# Fitting a minibinder to Orientia IF-3

The binder covers a surface of Orientia translation initiation factor IF-3 that combines a lysine-rich helix, a patch of strands and several loop segments. It is a helical minibinder of 74 residues that faces this target mainly with its second and fourth helices. Nothing here comes from a binding experiment: every structure and outcome is predicted.

Target sequence: MRSFISTNKSSGYLKVNGEIKAKQVRLIDESGNMIGITSLSEAISKAEMAGLDLVEFSQSDLPLCKILDYSKYKYEIKKKAQQAKKKQTKVTVKEIKLRPNIADGDLAIKIKSIKQFLSKNNKVNISVIFKGREIVHAEFGKQILDNIIDVCQVEGKIDSPPKMQGQVITMTMSPNIIKT

Starting binder sequence: SREYEAMYRAMESLDPELAEVAAAVVEDLLPESFASGRWTEEELLEANHIMLVMAYEKYGEEGRQEFLRRLAAQ

In silico complex, binder last:
Amino acid sequence: MRSFISTNKSSGYLKVNGEIKAKQVRLIDESGNMIGITSLSEAISKAEMAGLDLVEFSQSDLPLCKILDYSKYKYEIKKKAQQAKKKQTKVTVKEIKLRPNIADGDLAIKIKSIKQFLSKNNKVNISVIFKGREIVHAEFGKQILDNIIDVCQVEGKIDSPPKMQGQVITMTMSPNIIKT
Amino acid sequence: SREYEAMYRAMESLDPELAEVAAAVVEDLLPESFASGRWTEEELLEANHIMLVMAYEKYGEEGRQEFLRRLAAQ
């Protein structure tokens, strides 16, 4: 089942110039000055004289319209969205390394660090490293990781579950972002 | 303003990551509204348009309509 309602509505772009149907508009000129209630034909004429577009921003009987370069306006929105997206995806991944025989006090310190990293919106890559015969007891590594998942579930969630590769079990946790 | 918060919540319910990007774009284009916490009708309409464009660009007309539906439910 689709999560969205399908309709035959206009595009996501605003109506410009001849697409505007209202007979009168509340006009803001290219300098940002409120001109007031203006006939559609006069508003279009003012936009044409400025070499710009008349853009309809509201869907009412007396819509708010602005004179601006609409192609440039749309381009700037897309450009700033791309810049903001790159900034978002610049999440730092923090590395935490453990041994399967880590002492309880040392583990508590690591867990505190994991919680702090998650609270600061970082992903955490957690590795349990086995040396020599320690790999025979791989279940101890998994137990440590399960404990970390449990005690950190307020601050984060599993992004990648525990996975053995060679003599290392690795998992990744992502921060929980409280949304309103 | 309550109106802007409703827009943000509508977008967030649709796509939380997109909502964060949209808020960043709105702040960049309308910095005075964010600094003062006061929004004119013009500024609210521009913020709404920015969110509509972003919903449309990612999800097409169906996304735009879903944003509008969620906004109306606020």

Binder helix 2 lies along the target helix, from Lys80 to Lys85. Binder helix 4 runs from the target's strand patch around Ile28 and Leu64, past target Tyr73 and Ile77, to the target's N-terminal loop around Gly12. Each variant is compared with the parent sequence, meaning the best design up to that point.

## Along helix 4

Is it true that changing binder glutamate 41 to glutamine, leucine 52 to alanine and arginine 64 to glutamate would leave binding unaffected? No, predicted binding drops sharply, and the parent sequence stays. In the parent, Glu41 forms a salt bridge with target Arg26, Arg64 in helix 5 rests against target Gly12, and Leu52 has no steady contact with the target. The variant cannot be placed reliably. Removing the charge opposite target Arg26 may contribute, but the replacements cannot be judged separately.

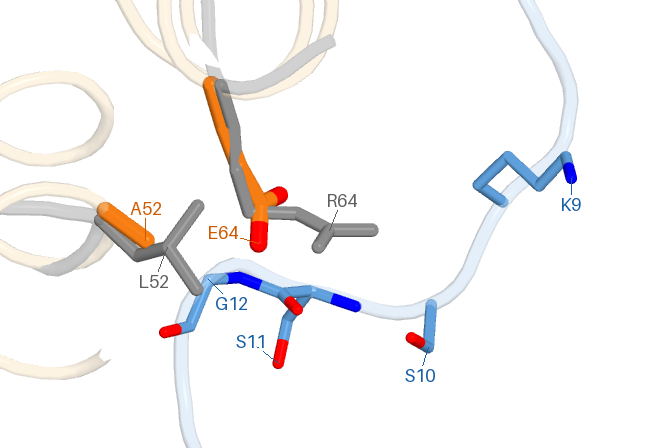
Arginine 64 to glutamate and leucine 52 to alanine, laid onto the parent's pose near target Lys9 to Gly12, with old side chains gray, new ones orange and target residues blue. Here and below, any dashes link polar atoms that lie close in one sampled model; some don't hold up in repeat predictions, and the text doesn't count them.

How would you characterise the effect of binder isoleucine 50 to tryptophan? Unfavourable: predicted binding suffers, and isoleucine stays. Ile50, midway along helix 4, presses against target Ile77. The variant has no dependable bound model, but a plausible inference is that the broad indole ring does not fit this close hydrophobic contact.

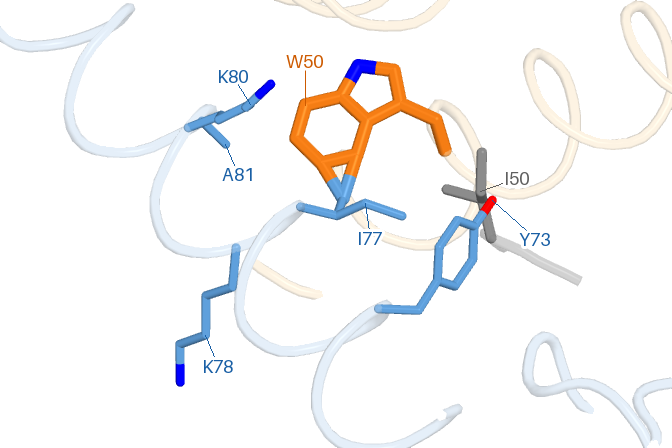
Isoleucine 50 to tryptophan, with target Tyr73, Ile77 and Ala81.

Is binder methionine 54 to tyrosine an improvement or a regression over the parent sequence? A large predicted regression, so it is dropped. Met54 lies against target Ala81, whose tiny side chain lets helices approach closely. No trustworthy pose emerges with tyrosine, perhaps because its rigid ring cannot adapt to that space as methionine can.

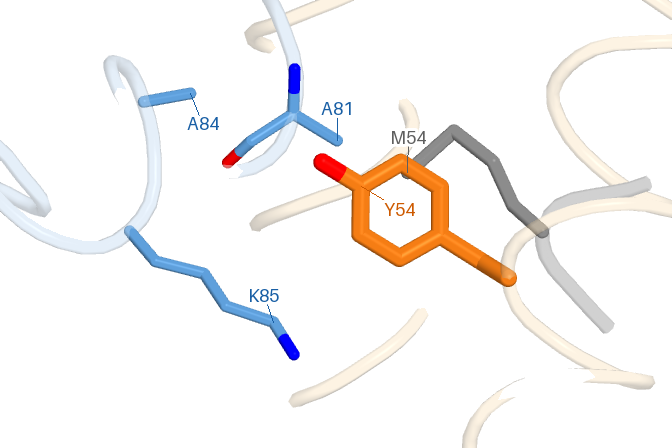
Methionine 54 to tyrosine, with target Ala81, Ala84 and Lys85.

What consequence does binder glutamate 42 to methionine have? Predicted binding becomes much stronger, and Met42 enters the parent sequence. Glu42, early in helix 4, touches target Ile28, Leu64 and Lys66 and forms a salt bridge with that lysine. Methionine gives up the bridge, keeps those neighbours and also reaches target Phe57. The pose shifts, bringing binder Glu41 against target Leu64 and taking binder Tyr56 off target Gly12. This largely hydrophobic patch probably suits a nonpolar chain better than a carboxylate, which is costly to withdraw from water.

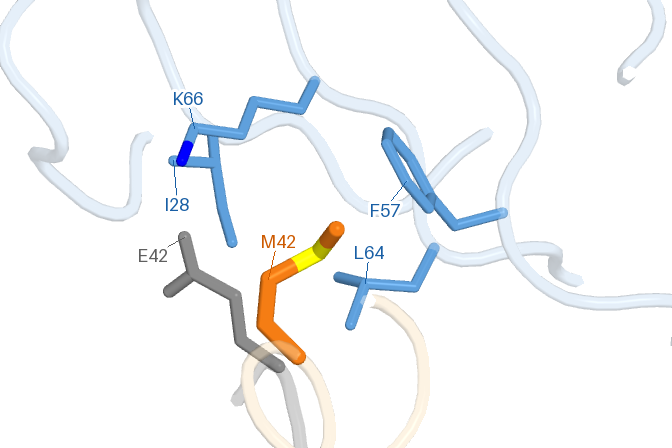
Glutamate 42 to methionine, with target Ile28, Phe57, Leu64 and Lys66.

## Helix 2 opposite target Lys80

Does binder leucine 29 to methionine strengthen binding? Yes, predicted binding is stronger, and Met29 is carried forward. Leu29 touches only target Lys80, whereas methionine extends to target Tyr73 and Ile77 as well. Binder Glu46 also gains a hydrogen bond to that tyrosine. The longer, unbranched chain seems to reach nonpolar surface that leucine leaves uncovered.

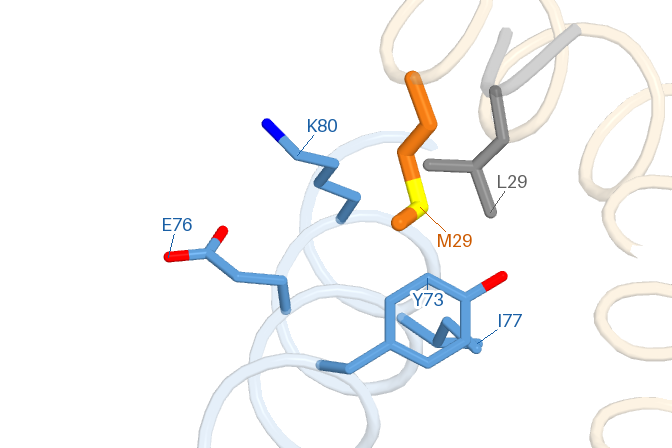
Leucine 29 to methionine, with target Tyr73, Ile77 and Lys80.

A quick check on binder aspartate 28 to glutamate: gain, loss or wash? A predicted wash, so Asp28 stays. Although the pose shifts, either acid lies against target Lys80 and forms a salt bridge with it. The flexible lysine can presumably accommodate both lengths.

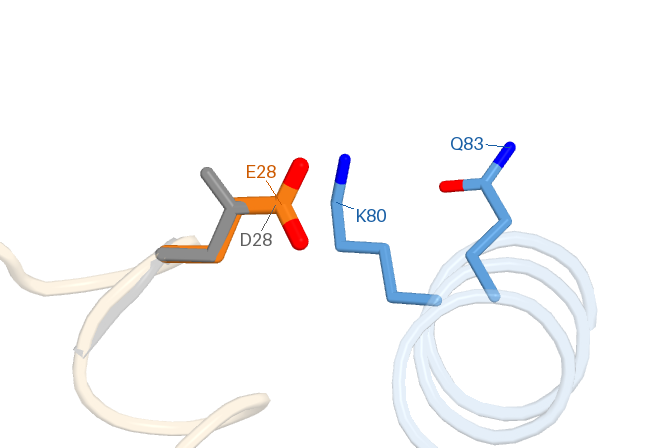
Aspartate 28 to glutamate, with the old binder laid onto the new pose beside target Lys80 and Gln83.

## The strand patch and the outlying loops

Is it true that changing binder methionine 42 to leucine, valine 53 to leucine and glutamine 65 to glutamate would leave binding unaffected? Yes, predicted binding is essentially unaffected, and none is kept. Leu42 meets the same target residues as methionine, Leu53 retains valine's contacts with target Tyr13 and Ile77, and binder position 65 has no steady partner either way. Binder Glu46 loses its salt bridge to target Lys66. Both aliphatic replacements appear tolerated, though opposing effects could cancel.

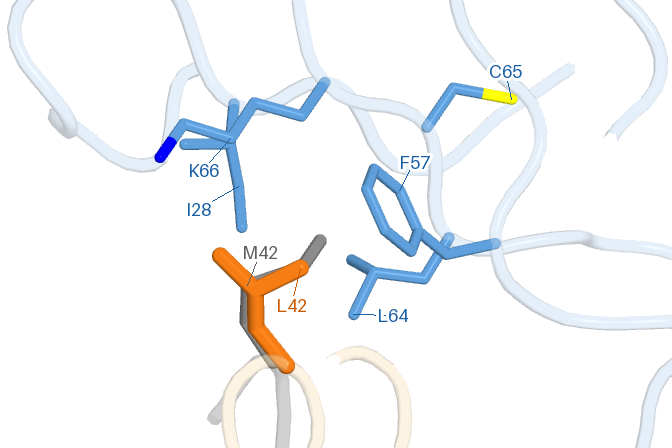
Methionine 42 to leucine, with target Ile28, Phe57, Leu64 and Lys66.

How would you characterise the effect of binder glutamate 17 to glutamine? Neutral: predicted binding is unaltered, and the parent stays. Glu17, early in helix 2, only grazes target Gln88, while Gln17 makes a backbone hydrogen bond to it. Binder Pro16 gains contact with target Ile177, and binder Glu20 a hydrogen bond to target Asn121. These peripheral contacts apparently add little.

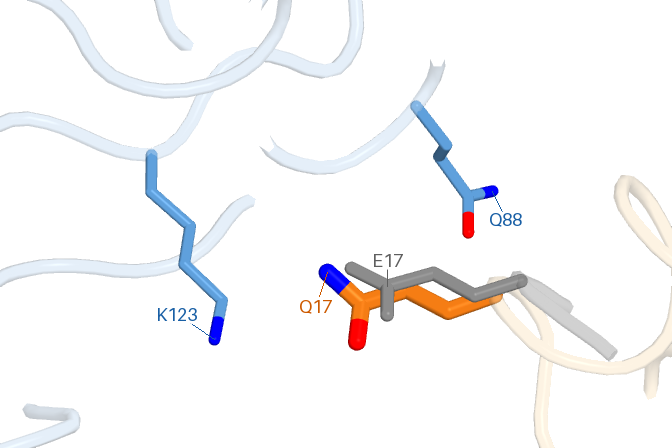
Glutamate 17 to glutamine, with target Gln88 and Lys123.

Is binder tyrosine 56 to tryptophan an improvement or a regression? Neither; it is predicted to perform on par and is not kept. In the parent, Tyr56 on helix 4 touches target Phe4, Ser11 and Gly12 and hydrogen-bonds to the backbone of target Ser10. In a shifted pose, tryptophan retains only the serine 11 and glycine 12 contacts, which suggests the others are dispensable.

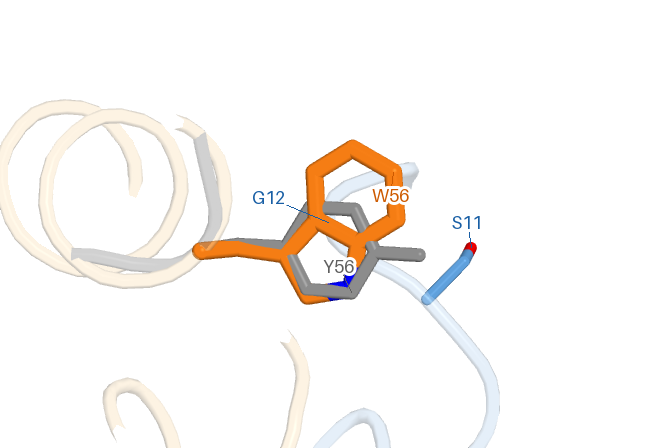
Tyrosine 56 to tryptophan, with the old binder laid onto the new pose beside target Ser11 and Gly12.

What consequence does binder methionine 42 to tryptophan have? Predicted binding becomes weaker, so Met42 remains. Tryptophan touches the same target residues, but binder Glu41 leaves target Leu64, and binder Glu46 loses its bridge to target Lys66 while settling against target Tyr73. The bulky ring probably disturbs its neighbours, so size seems to matter here alongside hydrophobicity.

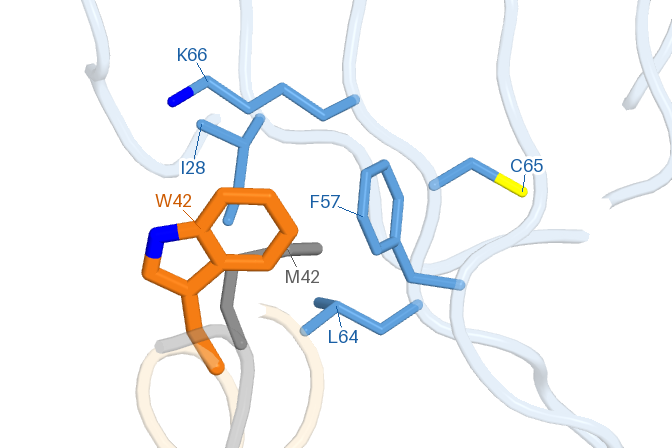
Methionine 42 to tryptophan, with target Ile28, Phe57, Leu64 and Lys66.

Does binder methionine 42 to arginine strengthen binding? No, predicted binding gets much weaker, and the parent stays. Arginine keeps target Ile28 and Leu64 but loses Phe57 and Lys66. Binder Glu41 also leaves target Leu64, although binder His49 picks up target Phe57. A positive charge is likely unwelcome both on the hydrophobic patch and beside the target's lysine.

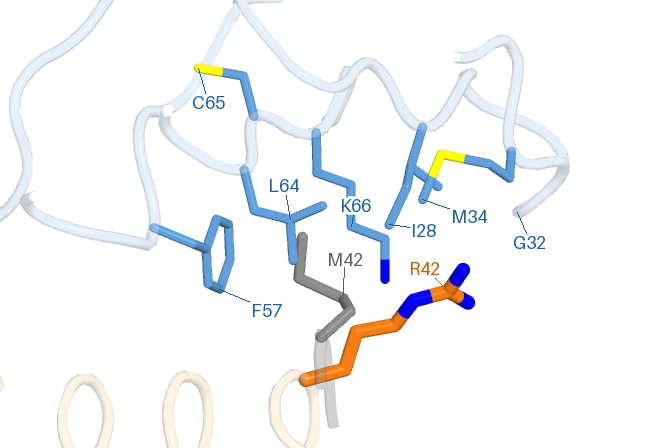
Methionine 42 to arginine, with target Ile28, Phe57, Leu64 and Lys66.

## The target helix and N-terminal loop

A quick check on binder aspartate 28 to threonine: gain, loss or wash? A wash in the prediction, leaving Asp28 in place. Threonine still leans on target Lys80 but cannot form the salt bridge. Together with the glutamate variant, this suggests that the charge pair contributes little, as is common where water competes for both partners.

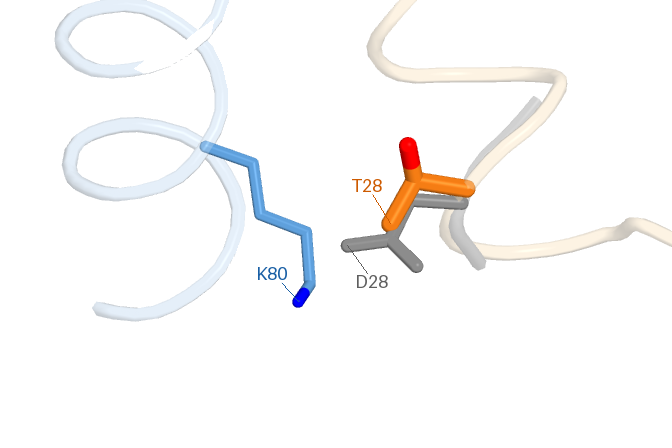
Aspartate 28 to threonine, with target Lys80.

Is it true that binder tyrosine 56 to lysine would leave binding unaffected? Yes, predicted binding hardly changes, and Tyr56 stays. Lysine gives up tyrosine's contacts near the target's N terminus and merely brushes target Leu14. As the pose shifts, binder His49, Met54 and Arg64 gain contacts with target Phe57, Ile77 and Leu14, respectively. Binder Glu41 and Met54 leave target Leu64 and Ala81, and binder Glu46 loses its hydrogen bond to target Tyr73. Either these changes balance or position 56 matters little.

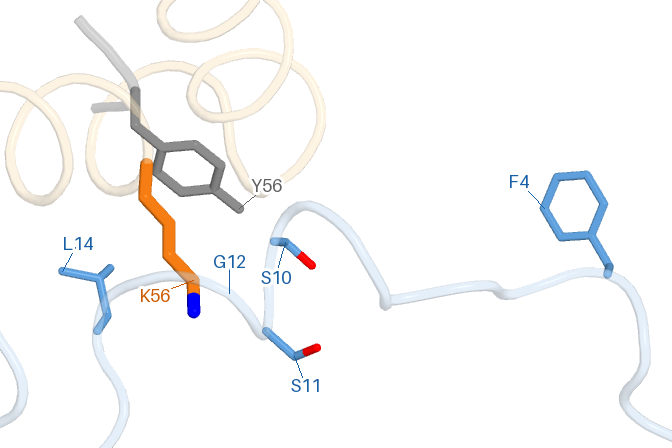
Tyrosine 56 to lysine, with target Phe4, Ser10, Ser11, Gly12 and Leu14.

How would you characterise the effect of binder arginine 64 to lysine? Neutral: modelled binding is unaltered, and arginine is retained. Arg64 only skims target Gly12 in the parent, while lysine rests against it in a shifted pose. Either long, positively charged chain seems acceptable beside this loop.

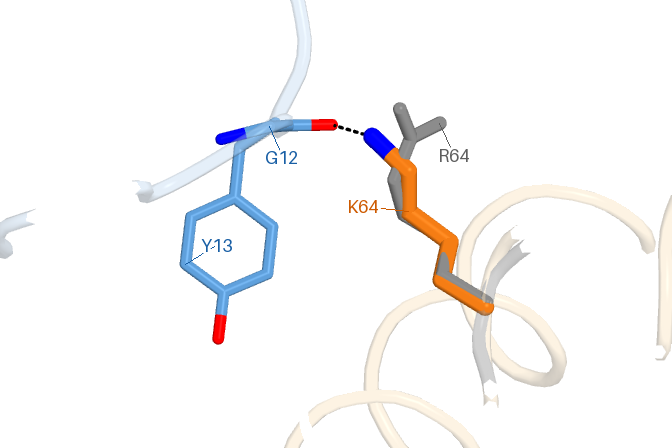
Arginine 64 to lysine, with the old binder laid onto the new pose beside target Gly12 and Tyr13.

Is binder valine 53 to asparagine an improvement or a regression? Neither; predicted binding is on par, and Val53 stays. Valine sits against target Tyr13 and Ile77, whereas the polar asparagine makes only glancing contact with target Gly12 and Ile77. The pose shifts, binder His49 loses its hydrogen bond to target Tyr70, and binder Glu57 loses its hydrogen bond to target Tyr13 and salt bridge to target Lys78. The contacts do not explain why this costs so little.

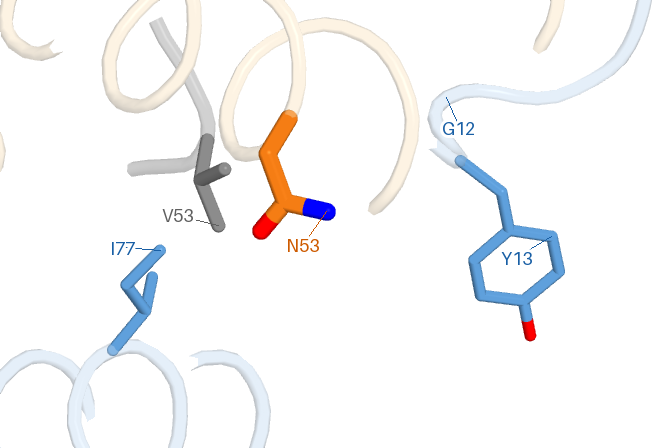
Valine 53 to asparagine, with target Gly12, Tyr13 and Ile77.

## Around target Lys85 and the interface edges

What consequence does changing binder glutamate 17 to aspartate, methionine 54 to isoleucine and lysine 58 to glutamate have? Predicted binding becomes stronger, and all three enter the parent sequence. Asp17 turns a faint contact with target Gln88 into a backbone hydrogen bond. Ile54 keeps target Ala81 and adds Ile77. Glu58 forms a salt bridge with target Lys85, where the binder's lysine had no steady partner, and binder Val53 gains contact with target Lys78. Compact packing and complementary charge are both plausible causes, but no variant isolates them.

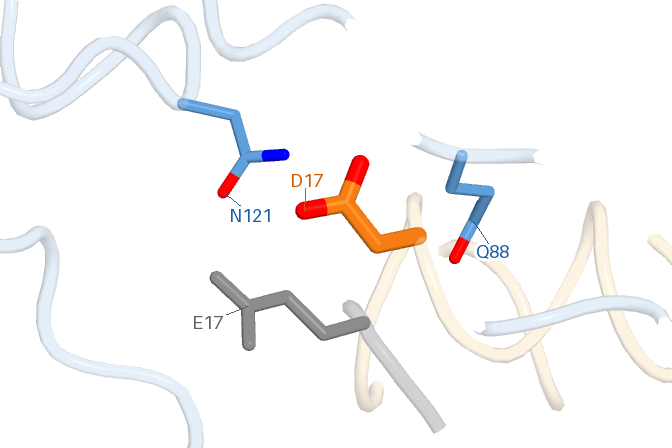
Glutamate 17 to aspartate, with target Gln88 and Asn121.

Does binder valine 21 to isoleucine strengthen binding? No, predicted binding stays about the same, and Val21 remains. Both side chains reach from helix 2 to target Ala81, Ala84 and Lys85, and isoleucine adds target Gln88 as the pose shifts. There appears to be room for the extra carbon but little reward.

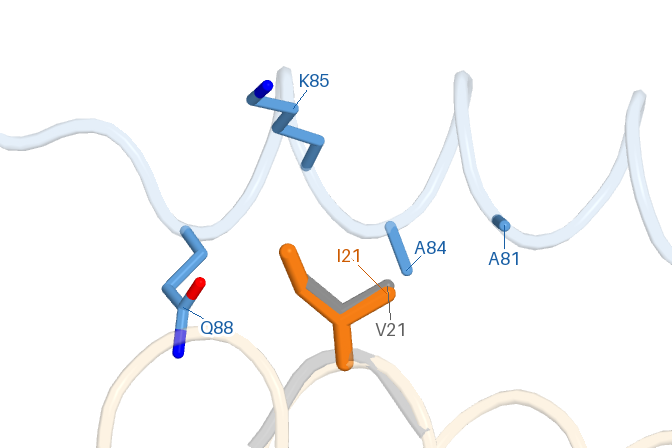
Valine 21 to isoleucine, with target Ala81, Ala84, Lys85 and Gln88.

A quick check on binder leucine 18 to aspartate, glutamate 41 to phenylalanine and arginine 64 to threonine: gain, loss or wash? A large predicted loss, so none is kept. In the parent, Leu18 lightly touches target Lys85, Glu41 pairs with target Arg26 and lies against target Leu64, and Arg64 meets target Gly12 and hydrogen-bonds to the backbone of target Ser11. The variant yields no reliable pose. Losing the salt bridge or loop contacts could be responsible, as could an aspartate unsettling helix 2.

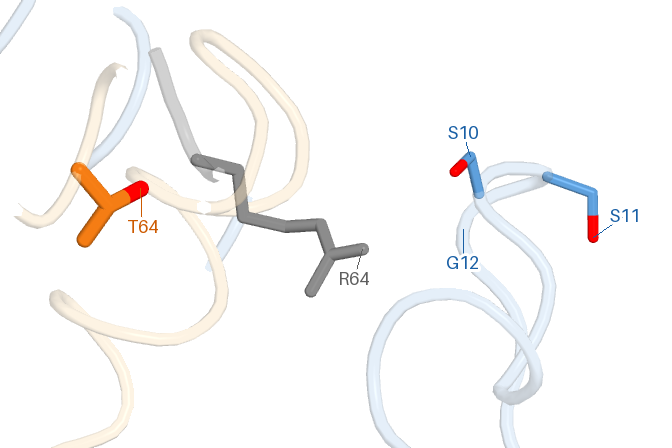
Arginine 64 to threonine, with target Ser10, Ser11 and Gly12.

## The whole interface

The best design carries glutamate 17 to aspartate, leucine 29 to methionine, glutamate 42 to methionine, methionine 54 to isoleucine and lysine 58 to glutamate. It is predicted to bind far better than the starting binder, and its interface is modelled with confidence.

Final binder sequence: SREYEAMYRAMESLDPDLAEVAAAVVEDMLPESFASGRWTEMELLEANHIMLVIAYEEYGEEGRQEFLRRLAAQ

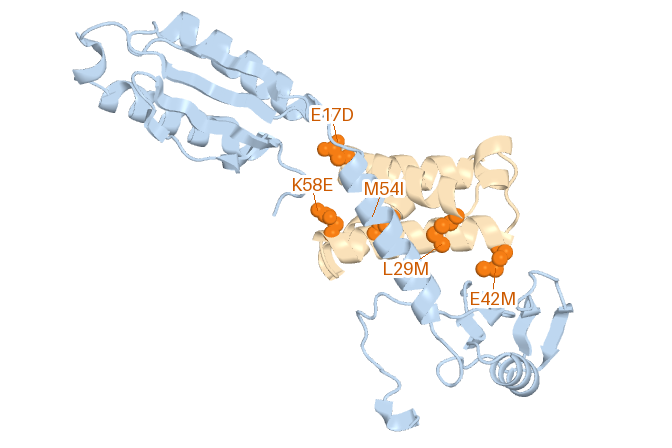
The final complex, with the target pale blue, the binder pale orange and side chains that differ from the start as orange spheres.

The predictions most clearly favour a medium-sized nonpolar side chain at binder position 42, against target Ile28, Phe57 and Leu64. Methionine suits it and leucine appears comparable, while tryptophan does worse and glutamate or arginine far worse. Along the target helix, they favour methionine at binder position 29, reaching target Tyr73 and Ile77, and aliphatic residues at binder positions 50 and 54, where the aromatic rings tried are best avoided.

Around this core, the favoured design sets binder Glu41 opposite target Arg26 and binder Glu58 opposite target Lys85, though neither is tested alone. Both variants that replace binder Glu41 and Arg64 together fare very poorly, so keeping an acid at 41 and a basic residue at 64 is the cautious reading. Binder positions 17, 21, 28, 53 and 56 tolerate the replacements tried. Overall, the predictions favour well-fitted nonpolar packing on the strand patch and target helix, without added bulk or charge inside that core.